# A minibinder against thioredoxin-like protein CXXS1

The target was thioredoxin-like protein CXXS1 from Magnoliopsida.

Target sequence: MARVVKIDSAESWNFYVSQAKNQNCPIVAHFTALWCIPSVFMNSFFEELAFNYKDALFLIVDVDEVKEVASQLEVKAMPTFLFLKDGNAMDKLVGANPDEIKKRVDGFVQSSRVVHIA

Starting binder: SLLERFKKQQKFLDALIDSFIKYLIKKYPELSSISVEDLRKKIKVIIKPYKDEDGNEKIDIILEFDGIKQRWTLNEDGSWVYELD

The predicted pose of the binder on its target:
Amino acid sequence: MARVVKIDSAESWNFYVSQAKNQNCPIVAHFTALWCIPSVFMNSFFEELAFNYKDALFLIVDVDEVKEVASQLEVKAMPTFLFLKDGNAMDKLVGANPDEIKKRVDGFVQSSRVVHIA
Amino acid sequence: SLLERFKKQQKFLDALIDSFIKYLIKKYPELSSISVEDLRKKIKVIIKPYKDEDGNEKIDIILEFDGIKQRWTLNEDGSWVYELD
């Protein structure tokens, strides 16, 4: 089973955001482009995060194919990582910094678990 | 310095140039008739080190072909960003 879902349409984005909302599943979305070789190199790191944080849904979003979604979410740079809960963007991290990305993912996923446990 | 560290990272610069070529061909499919080797020879690379308002070292890397430009920013911690148009 793929742990990272690739999003290349607005319909696919809406489907997975809605599905995750219904399951109380947090989302980590990586906005990138296929021509951007340094961002593509980050995909193996992103898949490692997905393996380690199985209770979150990890999305890779192609900004060239879903321009309207990127615009609505004010994604103005690449790479951008959005952190969504209940269909709402809770945090945004801009730039290719793996250590910072890992810290934000860990904090975001852990805060989502606390809500469920408490 | 950030500039000295960047000068040692030829592989990263090569990745940016290759990315720009992919970008050019996607945006302007007629350029696919030109060999990658010839496109690389015509790409101008401009490297501009500077400090931001907070004093952090940064490098702008500007790739240009026939008036078409991309700008990448490399930060002091080794991270990078590309601003979408």

All structures and outcomes here were computed rather than measured, and real binding may differ.

## The binder's loop at position 77 and first helix

Mutant 1 changed D to T at position 77. Binding-wise, it was predicted to be impaired. In this binder loop, aspartate had hydrogen-bonded to target N97, whereas threonine did so through the backbone. Elsewhere, the first helix gained some packing, but binder K26 lost its salt bridge to target E65, and binder Q70 and W72 came off target W35. Those losses may explain the decline. The starting binder remained the working design.

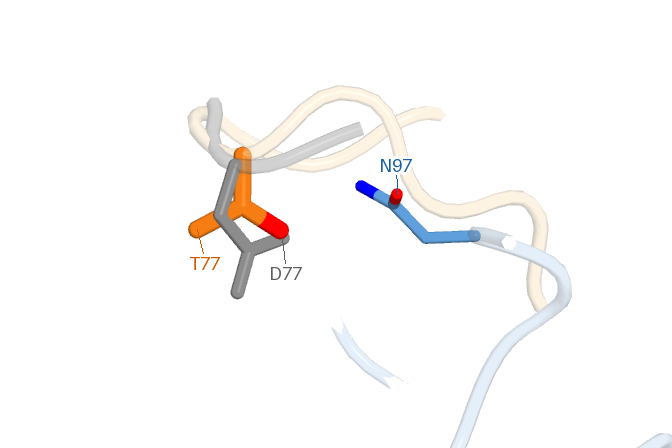
D to T at position 77 beside target N97, with the old side chain gray, the new one orange and the target blue. Only one of the repeated predictions is pictured each time, with dashes for its possible hydrogen bonds; the description keeps to bonds found in a majority of the models.

Mutant 2 combined F to M at position 12, S to M at position 19 and V to Y at position 81. Computed for this set: much weaker binding, with no reliable placement on the target. In the binder's first helix, F12 had rested on target P38, and S19 had hydrogen-bonded to the backbone of target W35 and I37. Binder V81, in the fourth strand, had only grazed the target. Methionine may have been too bulky at 19, though no mutation was isolated.

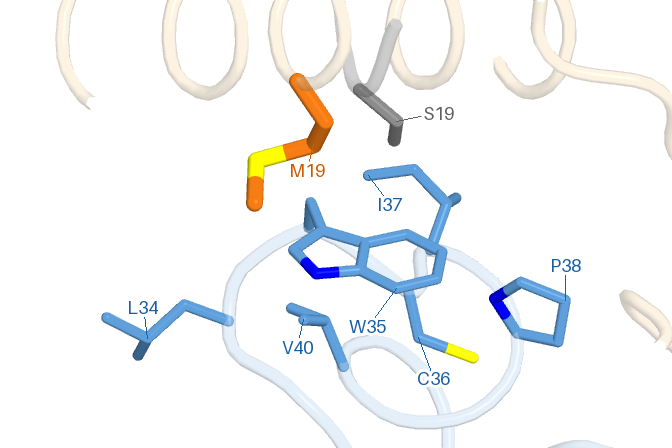
S to M at position 19, with target L34 through P38 and V40.

Mutant 3 changed K to M at position 22. On a quick pass, the prediction seemed binding-neutral. Both side chains lay against target W35 and I37, suggesting that lysine's hydrocarbon stem made the contact and its charge mattered little. Lysine was retained.

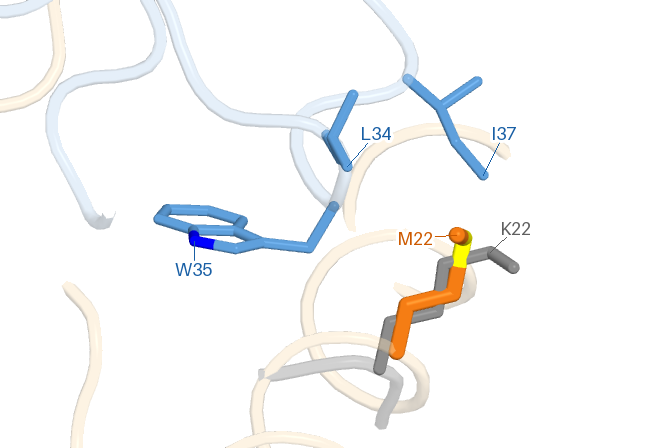
K to M at position 22, with target L34, W35 and I37.

## The first helix and the C-terminal loop

Mutant 4 combined A to K at position 15, S to G at position 19 and L to F at position 84. Binding-wise, the modelled variant was improved. In the binder's C-terminal loop, F84 kept leucine's contacts with target V63, V75, K76 and A77 and the backbone hydrogen bond to K76. It also reached target M78, plausibly filling this largely nonpolar patch better.

Binder position 15 traded target I37 and P38 for F41, and glycine gave up serine's hydrogen bonds. Binder F12 and L16 gained target I37, F12 also met target F41, and binder K22 left target W35 and I37. The helix may have resettled, but no single mutation could be credited. All three entered the working design.

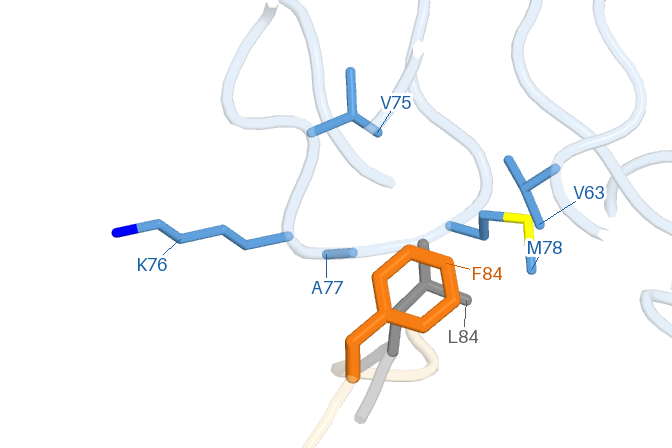
L to F at position 84, with target V63 and V75 through M78.

Mutant 5 changed Y to N at position 23. Computed for this helix mutation: weaker binding. Tyrosine had leaned on target W35. Asparagine still touched it and added a hydrogen bond, while binder K26 exchanged packing for a salt bridge with target D64. The new polar contacts apparently could not replace a broad aromatic surface against tryptophan.

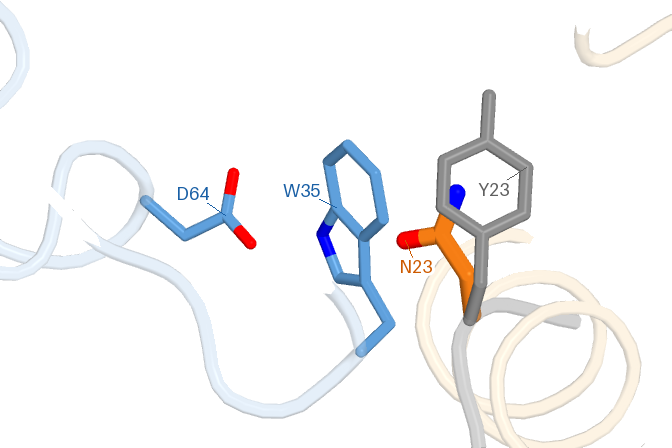
Y to N at position 23, with target W35 and D64.

Mutant 6 combined K to I at position 22, W to L at position 72 and F to L at position 84. At first look, these seemed to hurt predicted binding. Binder I22 gained packing against target L34 and W35, but L72, in the third strand, kept none of tryptophan's contacts with target W35, C36 and P38. Binder L84 lost target V63 and A77 while picking up W35. Removing either aromatic side chain could have contributed.

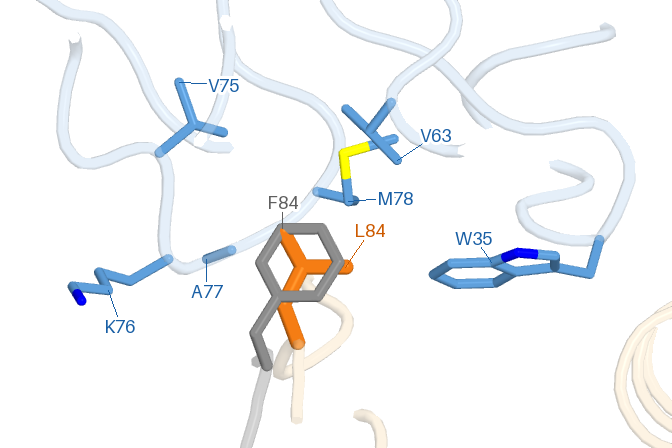
F to L at position 84, with target W35, V63 and V75 through M78.

Mutant 7 combined K to R at position 26, Y to H at position 82 and E to N at position 83. Binding was expected to be severely impaired, and no dependable complex emerged. Binder K26 had touched target D64 and paired with E65. Binder Y82 had lain against target W35 and bonded backbone to backbone with target M78, while binder E83 had been peripheral. The smaller, more polar histidine was a plausible but unisolated cause.

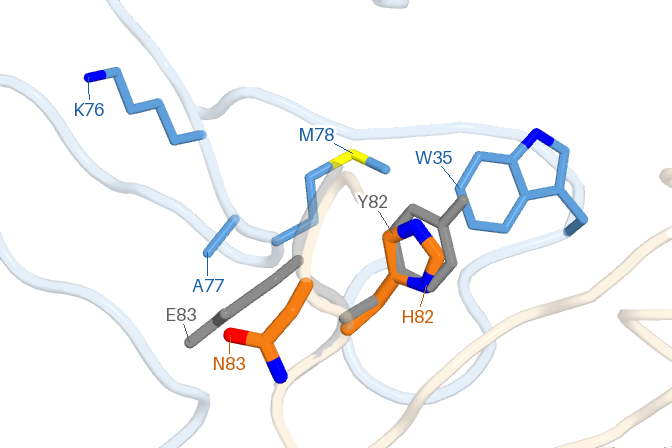
Y to H at position 82 and E to N at position 83, with target W35 and K76 through M78.

Mutant 8 combined G to L at position 19, Q to F at position 70 and F to W at position 84. Computed for the trio: far weaker binding, with the binder's placement uncertain. Binder G19 had sat close to target W35, binder Q70 had touched that same ring, and binder F84 had occupied the patch around target V75. Every replacement was larger, so crowding was possible at any of these sites.

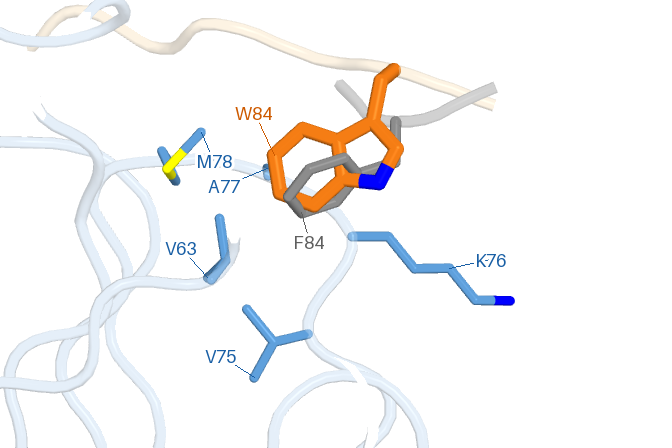
F to W at position 84, with target V63 and V75 through M78.

Mutant 9 changed G to A at position 19. Quick pass on the prediction: it seemed to hurt binding. Alanine pressed against target W35 and I37, which glycine had only brushed, but binder K26 lost target D64 and binder S79 lost target G95. Even a methyl group may have nudged the helix outward, consistent with the mutants carrying methionine or leucine here. Glycine stayed.

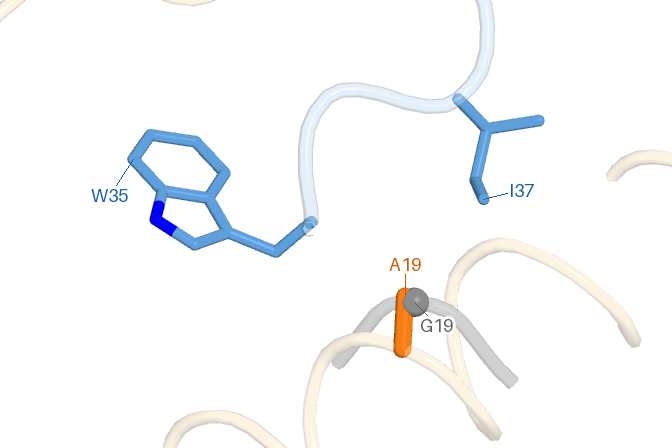
G to A at position 19, with target W35 and I37.

Mutant 10 changed K to E at position 11. Binding-wise, the variant was predicted to be essentially unchanged. Neither residue made a lasting target contact from this helix position, which probably explains why charge reversal was tolerated. It was not kept.

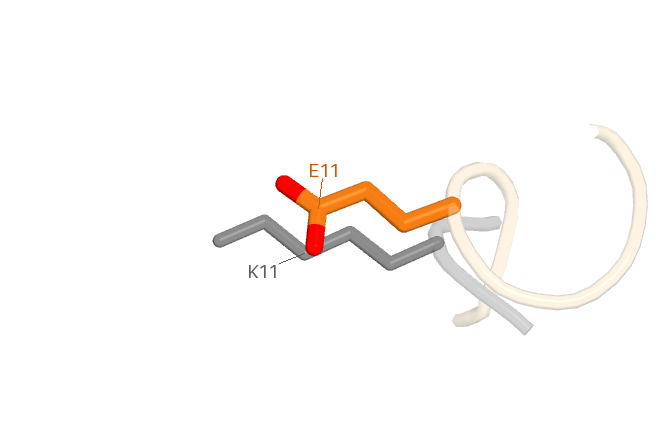
K to E at position 11, with no target residue near enough to draw.

Mutant 11 combined K to R at position 26, Y to K at position 82 and E to H at position 83. Computed for these: much weaker binding, without a trustworthy bound structure. Flexible, charged lysine was probably a poor substitute for the tyrosine ring against target W35. However, this mutant shared R26 with mutant 7, and both altered position 83, so the cause stayed open.

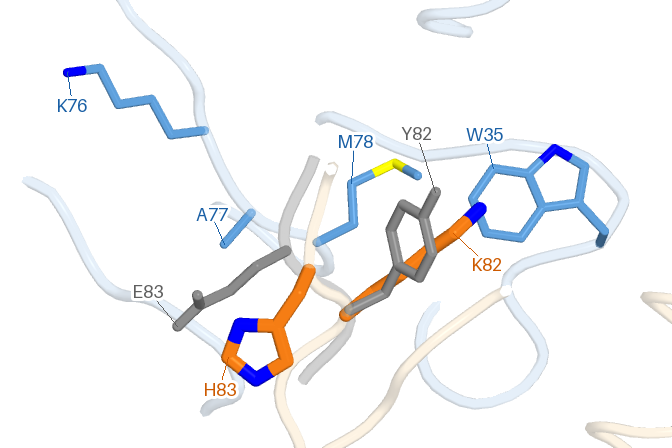
Y to K at position 82 and E to H at position 83, overlaid on the earlier pose with target W35 and K76 through M78.

## The binder's strands and adjoining loop

Mutant 12 changed W to Y at position 72. On a quick reading, it seemed to help modelled binding. Tryptophan had touched target W35, C36 and P38, whereas tyrosine kept only P38. Meanwhile, binder K15 gained target I37, binder L16 moved from target I37 to P38, and binder S79 gained target A96. Tyrosine's own contacts did not explain the gain, although a smaller ring may have let its neighbours settle. Y72 joined the working design.

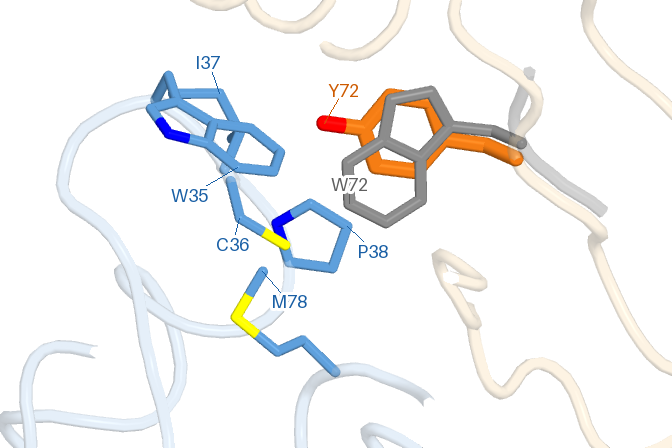
W to Y at position 72, with target W35 through P38 and M78.

Mutant 13 changed Y to L at position 82. In binding terms, the computed variant was impaired. Leucine preserved the backbone hydrogen bond to target M78 and the contact with target W35, but packed against C36 in place of M78. Binder Q70 also lost target W35. Tyrosine's ring seemed better shaped to span the tryptophan and methionine.

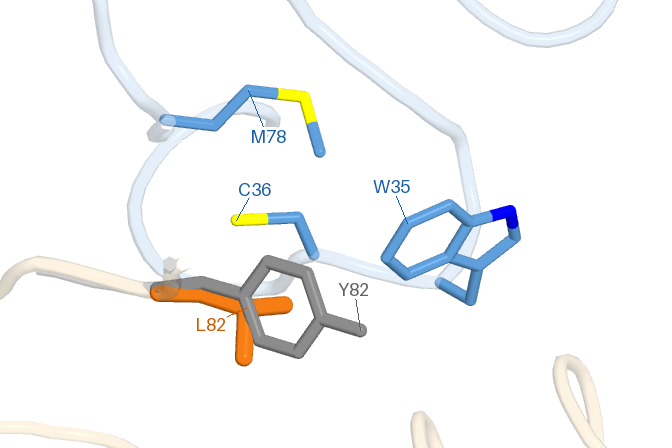
Y to L at position 82, with target W35, C36 and M78.

Mutant 14 combined S to L at position 79, V to H at position 81 and Y to W at position 82. Computed for this combination: far weaker binding and no convincing arrangement of the chains. In the fourth strand, binder S79 had lain along target G95, A96 and N97, and binder V81 against target V94. Added bulk at any of the three positions may have disturbed the nearby backbone pairing.

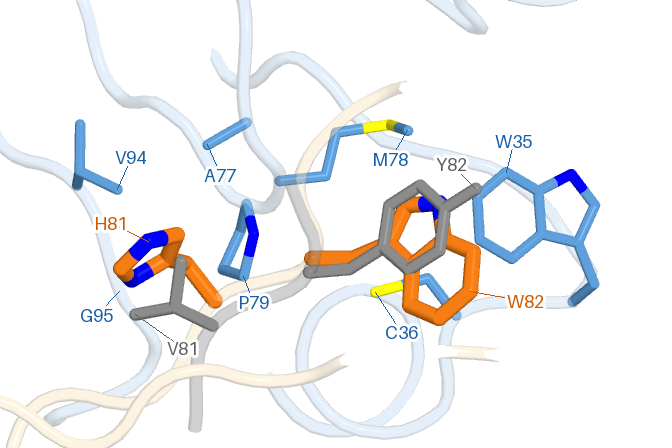
Y to W at position 82 and V to H at position 81, with target residues including W35, M78 and V94.

Mutant 15 combined K to V at position 26, V to A at position 81 and Y to A at position 82. Quick pass: predicted binding seemed badly hurt, and the complex could not be modelled reliably. The original side chains had reached target D64, V94, and the W35 and M78 pair, respectively. Shortening all three probably removed too much packing, though their separate shares were unknown.

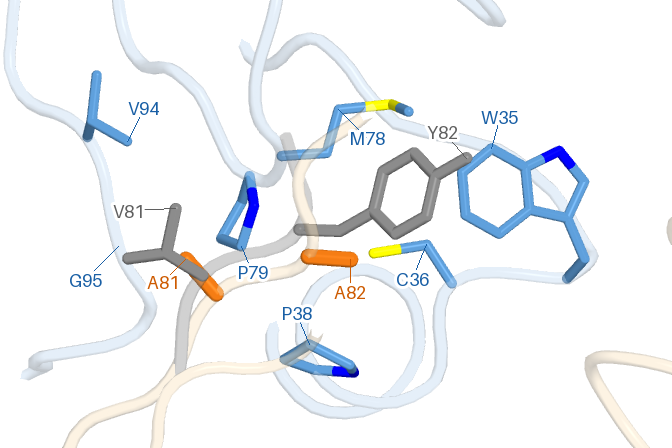
Y to A at position 82 and V to A at position 81, with target residues including W35, M78 and V94.

Mutant 16 changed E to D at position 64. Binding-wise, the prediction was about the same. This position in the binder's second strand had no stable target contact with either acid, so length apparently mattered little. Glutamate was retained.

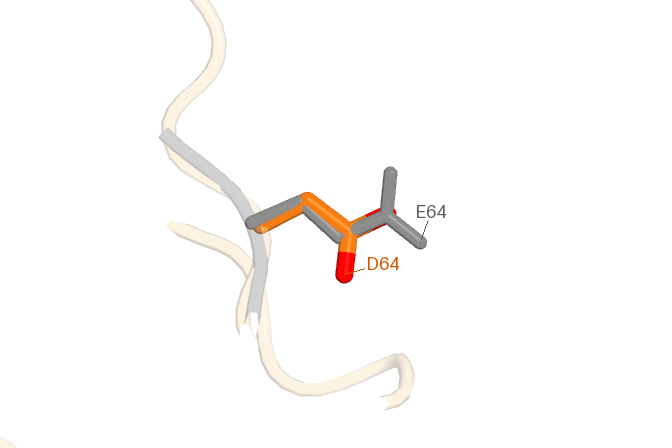
E to D at binder position 64, with no target residue close enough to show.

Mutant 17 changed Y to L at position 72. Computed for this single mutation: much weaker binding, with no well-defined complex. Tyrosine had rested on target P38, and leucine here had already failed to hold a contact in mutant 6. Aromatic faces pack well against proline, which may explain why tyrosine and tryptophan both fared better.

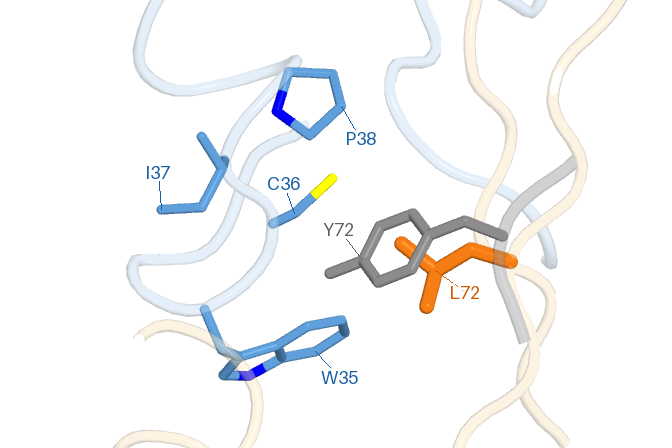
Y to L at position 72, with target W35 through P38.

## What the target wants from a binder

The best design was mutant 12, predicted to bind far better than the start, with a confidently modelled interface. It carried A to K at position 15, S to G at position 19, W to Y at position 72 and L to F at position 84.

Final binder: SLLERFKKQQKFLDKLIDGFIKYLIKKYPELSSISVEDLRKKIKVIIKPYKDEDGNEKIDIILEFDGIKQRYTLNEDGSWVYEFD

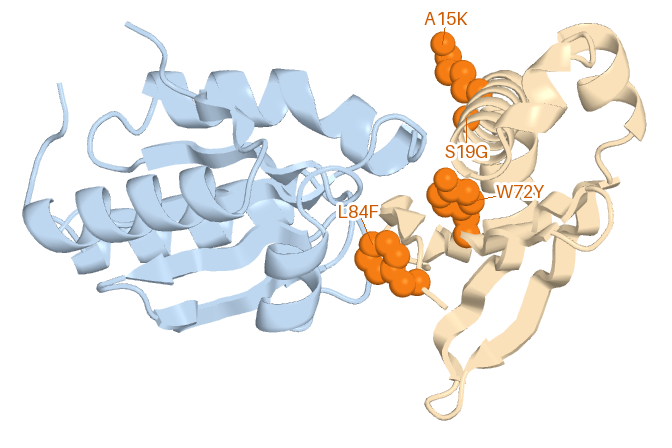
The final complex, with the target pale blue, the binder pale orange and side chains changed from the start as orange spheres.

The predictions favored aromatic side chains around the target's nonpolar W35–P38 segment. Single mutations supported three binder tyrosines: Y23 on target W35, Y72 on target P38, and Y82 across target W35 and M78. Binder F84 covered the patch formed by target V63 and V75 through M78, while binder F12 and K15 covered target I37 and F41, though these were changed only in combinations. Backbone hydrogen bonds joined binder W80, Y82 and F84 to target A96, M78 and K76, respectively.

The models also favored glycine at binder position 19, and aspartate over threonine at 77, beside target N97. The single substitutions at binder positions 11, 22 and 64 made little difference. The predictions argued against added bulk at 19, nonaromatic replacements for the three tyrosines, and changing several residues around 82 at once. Bigger rings were not automatically better: at 72, tyrosine was preferred to tryptophan despite touching less of the target.